# Mutating a minibinder against a DinB-like domain-containing protein

The binder covers a mixed surface on its target, a DinB-like domain-containing protein. A polar loop near the target's N-terminus leads into a tyrosine-rich helix. A strand nearby presents a phenylalanine and a proline, and the site extends to histidine-bearing helices and charged loops.

Target sequence: MISHNLNHTEYNSYYKAYIDNATNDDIVEGLEKNLETVVEFYSSIRSDKHDYAYAEGKWTVKDVLLHVIDTERIFAYRALRIGRYDKTPLTGFEQDDYVINGNTKYRTLDSLLEEYITVRQATISLYKSFNSETLEYLGEASGFPISVRALGYIITGHENHHNQLIKERYL

The 78-residue minibinder meets this surface with its second and third helices and its C-terminal loop.

Starting binder: LKNLTEADRALLRLAREFARQIQQAAADGASPSELRKMQMSFGVILYKNAVNDAVLKVAQDELHDAFVEAMKDDPDQY

Predicted starting complex, target first:
Amino acid sequence: MISHNLNHTEYNSYYKAYIDNATNDDIVEGLEKNLETVVEFYSSIRSDKHDYAYAEGKWTVKDVLLHVIDTERIFAYRALRIGRYDKTPLTGFEQDDYVINGNTKYRTLDSLLEEYITVRQATISLYKSFNSETLEYLGEASGFPISVRALGYIITGHENHHNQLIKERYL
Amino acid sequence: LKNLTEADRALLRLAREFARQIQQAAADGASPSELRKMQMSFGVILYKNAVNDAVLKVAQDELHDAFVEAMKDDPDQY
Repeated sequence: MISHNLNHTEYNSYYKAYIDNATNDDIVEGLEKNLETVVEFYSSIRSDKHDYAYAEGKWTVKDVLLHVIDTERIFAYRALRIGRYDKTPLTGFEQDDYVINGNTKYRTLDSLLEEYITVRQATISLYKSFNSETLEYLGEASGFPISVRALGYIITGHENHHNQLIKERYL
Repeated sequence: LKNLTEADRALLRLAREFARQIQQAAADGASPSELRKMQMSFGVILYKNAVNDAVLKVAQDELHDAFVEAMKDDPDQY
């Protein structure tokens, strides 16, 4: 379990399952692998499922992908600041409001995948620039300490969670 | 864990109470958004009140386990 290699004070326990669900012990390898597998996964989903939700009040497939993209942007932003030894406390975000205001009904899955690719490529470049000491830097987000490496594991672990959910409940 | 101080015991009692509150909120129909906010907020409180890292880990694990159980029917929401 990847979380065994981290100090338990490097992340809010909220993120424990995501960290343990990360694609690879090497963050960059995980980010690179998932760029291919996540794009292939969403590309394989039938077009009549793109606006589908399995129950009233649940996110559509497009909403889930948008949420994954938005979460990566915010976590990479946190990784940047903390990786530059910026100790400014970083605020959280209201993910439900982000999905509502993302208005995915006006977007295609392909446009979301294009955004996913560009965001992931930027994240990969950022994490490639970090040395082993930088990965252990601690900052604060949503009132709790968070390390650069914890953020990197959360990015792939969180999208793996949602990919599995789509397989189990949407398809 | 040996030689627990009263502060350590108080933290563990607090974690058990937070776990109960999350489970009760789920039983009362709290939304996934409300449950996420509870878990994150309780995690911050445990962190700020802990003096012993090993005790904090036990407290955090109890809170996390309760949250996962509370969210078992709404995994798409976190």

Structures and outcomes here are all computed, with a score of the predicted interface standing in for experiment. Each step mutates the parent sequence, meaning the best design up to that point, and is compared with it.

## Step 1: R36Y

R36Y leaves computed binding about level. In binder helix 2, arginine lies against target Y14 and Q95 and forms a salt bridge with target D96. Tyrosine keeps only the Y14 contact. Meanwhile, binder Q77 gains a hydrogen bond to the backbone of target W59, and binder Y78 reaches target Y14, which may offset the losses. The parent sequence keeps R36.

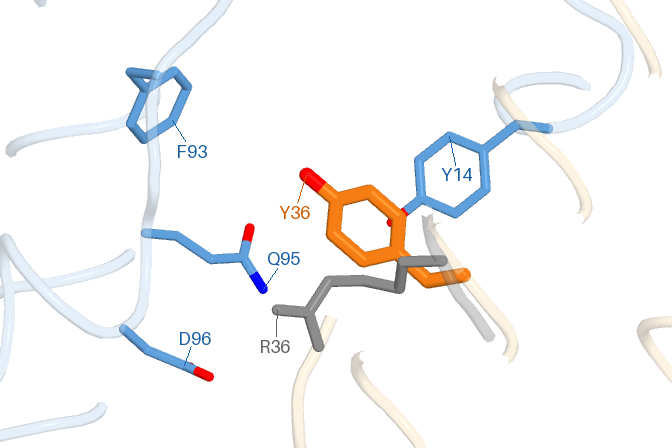
R36Y beside target Y14, Q95 and D96, with the old side chain in gray, the new one in orange and target residues in blue. Each close-up shows one of several predicted models, with close polar atoms joined by dashes; the text counts only contacts that most of the models share.

## Step 2: Y47L

Y47L is predicted to boost binding. The tyrosine, also in helix 2, rests on the target's strand residues F144 and P145. Leucine keeps both partners and adds target T9. This largely nonpolar patch may suit a compact hydrocarbon side chain better than a ring tipped with a hydroxyl. L47 enters the parent sequence.

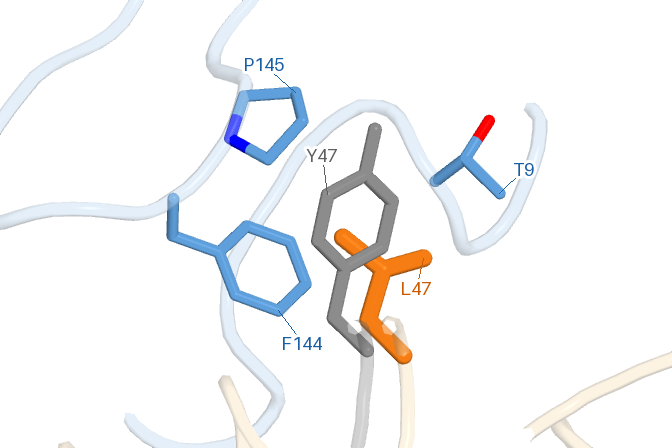
Y47L with target T9, F144 and P145.

## Step 3: G43D

With G43D, the modelled interaction gets stronger. Glycine in helix 2 only grazes target N12 and F144. Aspartate sits against both and hydrogen-bonds to the side chain and backbone of target S13. Filling this space with a good hydrogen-bond acceptor appears to outweigh losses elsewhere, including the salt bridge from binder R36 to target D96. D43 is carried forward.

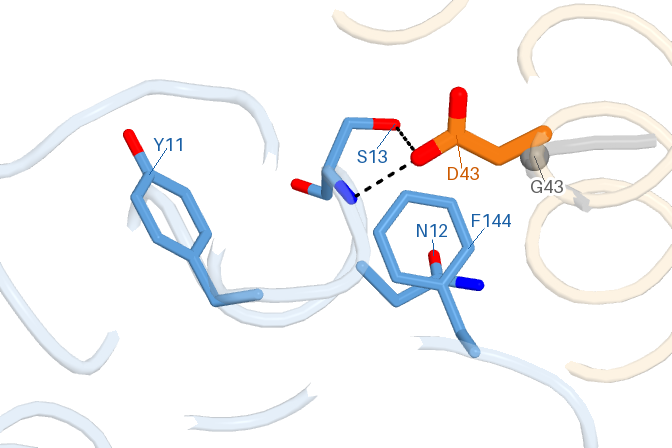
G43D with target Y11, N12, S13 and F144.

## Step 4: Q39H and Y78F

The design with Q39H and Y78F is superior by the score. In helix 2, glutamine hydrogen-bonds to target S13, whereas histidine bonds to the backbone of target Y14. Both lean on that tyrosine.

At the binder's C-terminus, Y78 touches target Y14 and Q95. Phenylalanine instead nestles among target Y14, Y15, Y18, T71, F75 and H158, keeping backbone hydrogen bonds to target H158 and H162 but losing the one to Y18. Shedding a hydroxyl could ease burial in this aromatic pocket, but the mutations arrive together, so neither can take the credit. Both join the parent sequence.

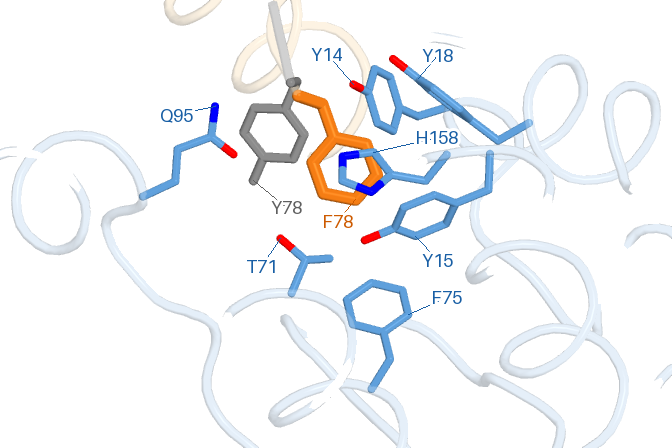
Y78F among target Y14, Y15, Y18, T71, F75 and H158.

## Step 5: D53P and Q77K

Computed binding goes down with D53P and Q77K. In binder helix 3, proline retains the backbone hydrogen bond to target H8 but cannot replace the one from aspartate's side chain. In the terminal loop, glutamine rests against target W59, while lysine finds no lasting partner. Either loss could be responsible, and neither mutation is kept.

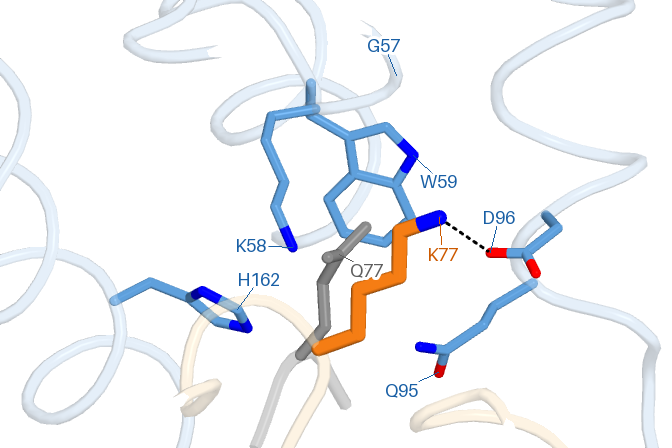
Q77K near target K58, W59, Q95 and D96.

## Step 6: L47G

L47G is predicted to diminish binding sharply. Glycine has no side chain to cover target F144 and P145, and both contacts disappear, along with hydrogen bonds from binder H39 and D53. Lost hydrophobic contact is a likely cause, and glycine's flexibility may also loosen helix 2. Leucine stays.

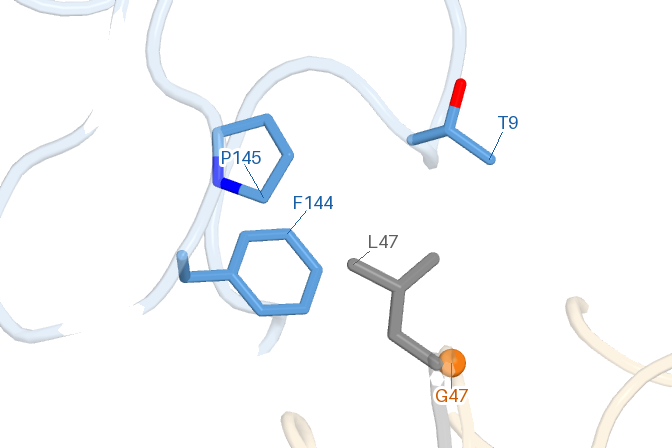
L47G with target T9, F144 and P145.

## Step 7: K37Y

K37Y is inferior by the score. Lysine in helix 2 forms a salt bridge with target E94, whereas the uncharged tyrosine makes no persistent contact with the target. No other contacts change, which suggests that the charge pair itself is useful. The parent sequence retains K37.

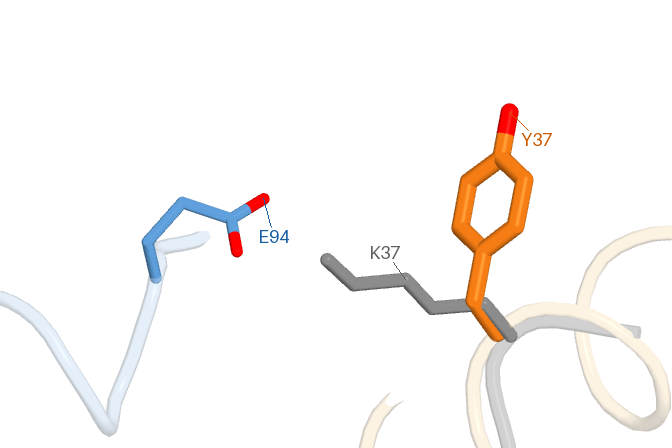
K37Y with target E94.

## Step 8: K57G and F67P

Under K57G and F67P, the modelled interaction gets much weaker. Binder K57 lies against target H8, which glycine scarcely reaches, and proline loses the contact that binder F67 makes with target Y14. Removing K57 also relieves a close approach to the like-charged target K16, but any benefit is overwhelmed.

Both new residues tend to destabilize helices, and both fall in helix 3. Binder D53 and H64, on the same helix, lose hydrogen bonds to the target, consistent with a wider disturbance. The two effects cannot be separated, and the pair is discarded.

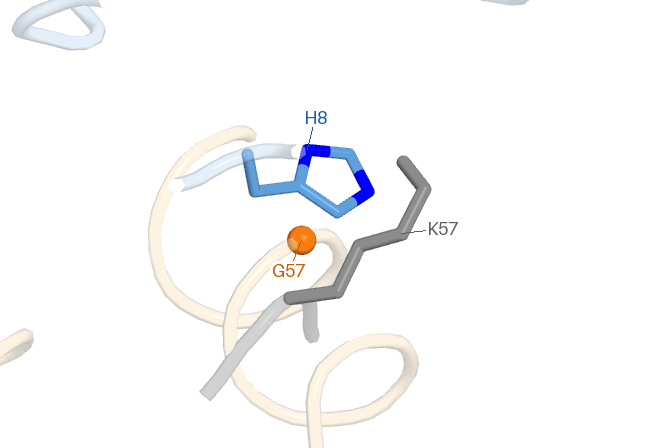
K57G with target H8.

## Step 9: D43S

D43S is predicted to diminish binding. Serine preserves both hydrogen bonds to target S13 and the contact with target F144, and it hydrogen-bonds to target N12 where aspartate packs against it. These local contacts do not readily explain the decline. A charged acceptor may bond more strongly, or the lost side-chain bond from binder D53 to target H8 may matter. D43 remains.

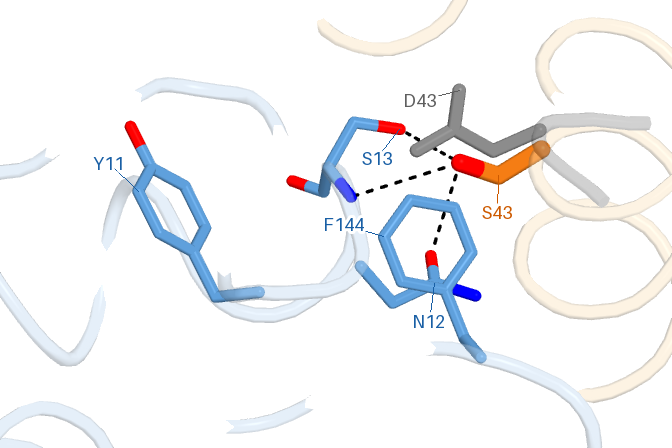
D43S with target Y11, N12, S13 and F144.

## Step 10: D43F

Computed binding goes down steeply with D43F. The ring touches target Y11, N12, S13 and F144, but cannot make aspartate's hydrogen bonds to S13. Binder V44 and L47 also lose their hold on target F144, as though the bulky newcomer displaces them. Touching more residues at one position can cost contacts at its neighbours. The mutation is dropped.

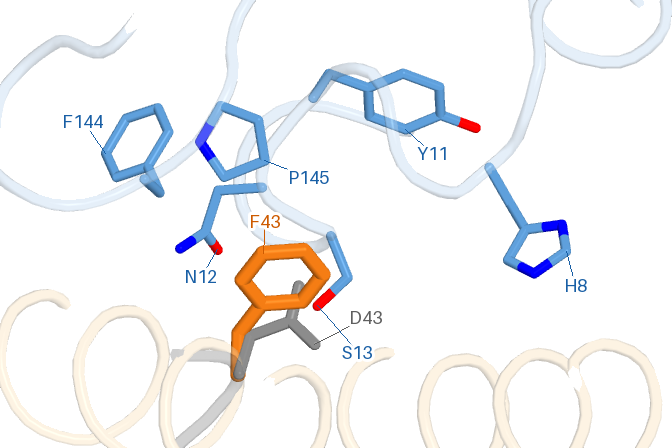
D43F with target Y11, N12, S13, F144 and P145.

## Step 11: D43A

The D43A design is inferior by the score. Alanine keeps the contact with target F144 but gives up target N12 and the hydrogen bonds to target S13. Taken with glycine, serine and phenylalanine, this suggests that the site prefers a modestly sized side chain that accepts hydrogen bonds strongly. The parent sequence keeps aspartate.

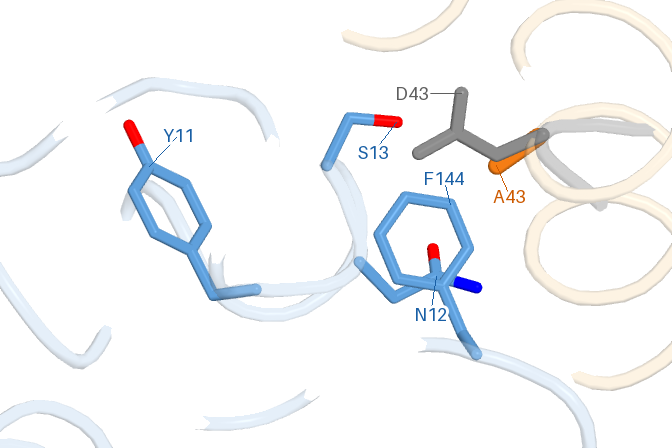
D43A with target Y11, N12, S13 and F144.

## Step 12: F78S

F78S leaves the modelled interaction essentially unchanged. Serine gives up the ring's extensive packing in the aromatic pocket. It hydrogen-bonds to target Y14 instead, while its backbone bonds to target H67 and H158, and binder Q77 gains bonds to target W59 and H162. The loop seems able to trade nonpolar contacts for polar ones, a caution against crediting step 4 to the ring alone. With no gain, F78 stays.

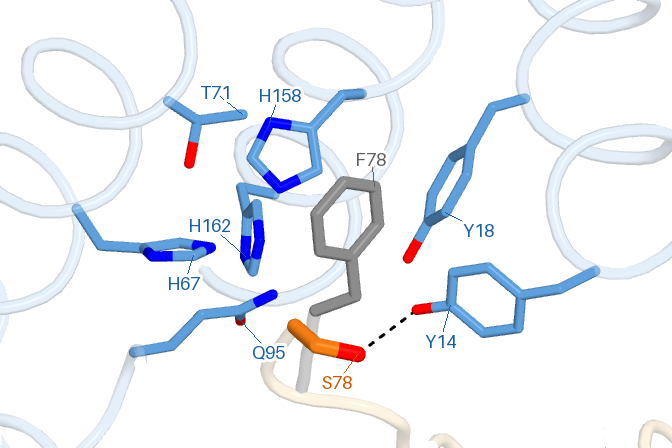
F78S with target Y14, Y18, H67, H158 and H162.

## Step 13: Q60H

Q60H is far inferior by the score. Glutamine in helix 3 hydrogen-bonds to target H8 and lies against target S13. Histidine keeps S13 and reaches target F144, but loses the H8 bond. Its rigid ring may be unable to follow glutamine's bonding geometry, though the contacts alone hardly explain so large a drop. Q60 is retained.

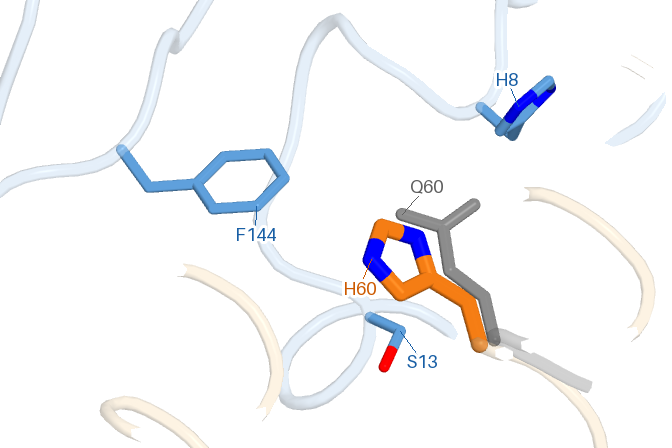
Q60H with target H8, S13 and F144.

## Step 14: K57T and F78Y

Together, K57T and F78Y are predicted to diminish binding greatly. Threonine in helix 3 only brushes target H8 and K16, losing lysine's packing against H8. The terminal tyrosine loses phenylalanine's pocket packing and lies against target H161, with backbone hydrogen bonds to target Y18 and H161. Either mutation could dominate. As in step 8, binder K57 changes alongside another residue, so its own importance is uncertain. Neither mutation is adopted.

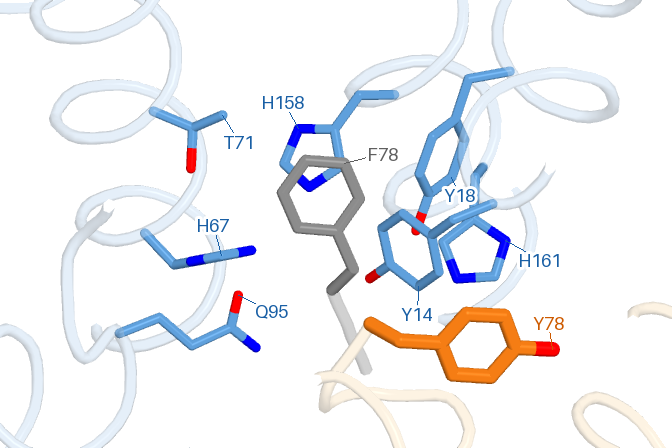
F78Y with target Y14, Y18, T71, H158 and H161.

## Step 15: R36L

With R36L, computed binding goes down. Both side chains contact target Y14, and the salt bridge to target D96 is already absent from the parent sequence, so the local contacts offer little explanation. Farther away, binder D61 loses its salt bridge with target K16. Tyrosine is tolerated here in the starting design, hinting that reach or a flat polar group matters more than charge. R36 stays.

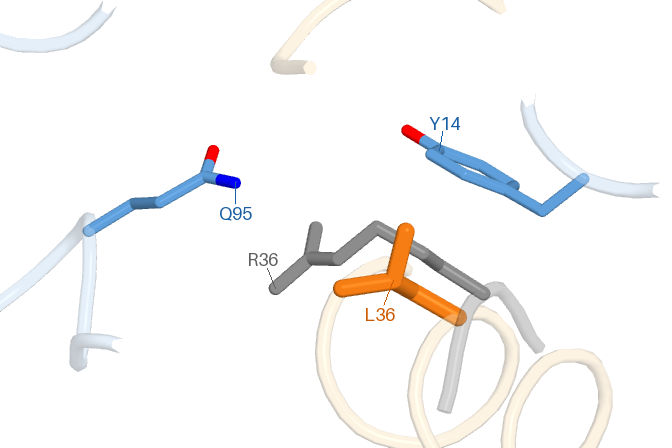
R36L with target Y14 and Q95.

## Step 16: H64W

The modelled interaction gets far weaker with H64W. Histidine in helix 3 hydrogen-bonds to the backbone of target S13 and rests against target K16. Tryptophan loses both and touches target Y14 and A17 instead. Binder H39 and D53 each lose a hydrogen bond too, suggesting that the larger ring upsets the fit beyond its own position. H64 is kept.

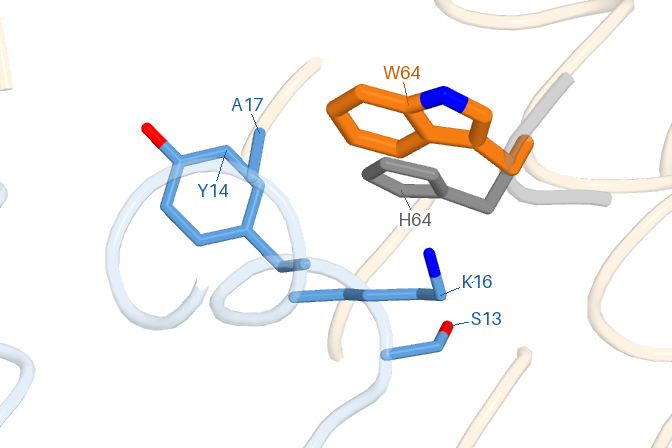
H64W with target S13, Y14, K16 and A17.

## The resulting design

The best design is the parent sequence established in step 4, carrying Q39H, G43D, Y47L and Y78F. It is far superior to the starting binder by the score, and its interface is predicted with confidence.

Final binder: LKNLTEADRALLRLAREFARQIQQAAADGASPSELRKMHMSFDVILLKNAVNDAVLKVAQDELHDAFVEAMKDDPDQF

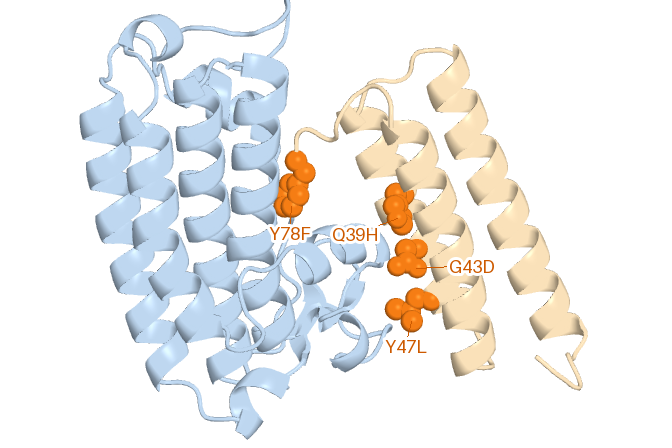
The whole final complex, with the target in pale blue, the binder in pale orange and side chains that differ from the start as orange spheres.

## What this target wants from a binder

On binder helix 2, the predictions favor leucine at 47 over target F144 and P145, aspartate at 43 to hydrogen-bond with target S13, and a positive charge at 37 facing target E94. Beside target Y14, they prefer arginine to leucine at binder position 36. On helix 3, they favor polar residues that fit closely: Q60 bonding to target H8, and H64 to the backbone of target S13. Binder H39 and F78 are favored as a pair, although serine does about as well at 78.

The predictions argue against stripping the side chain from binder position 47, shrinking D43, or placing bulkier rings at 43, 60 or 64, where new contacts come at the expense of hydrogen bonds. Glycine or proline in helix 3 and replacement of binder K57 also look unfavorable, though that evidence comes only from paired mutations.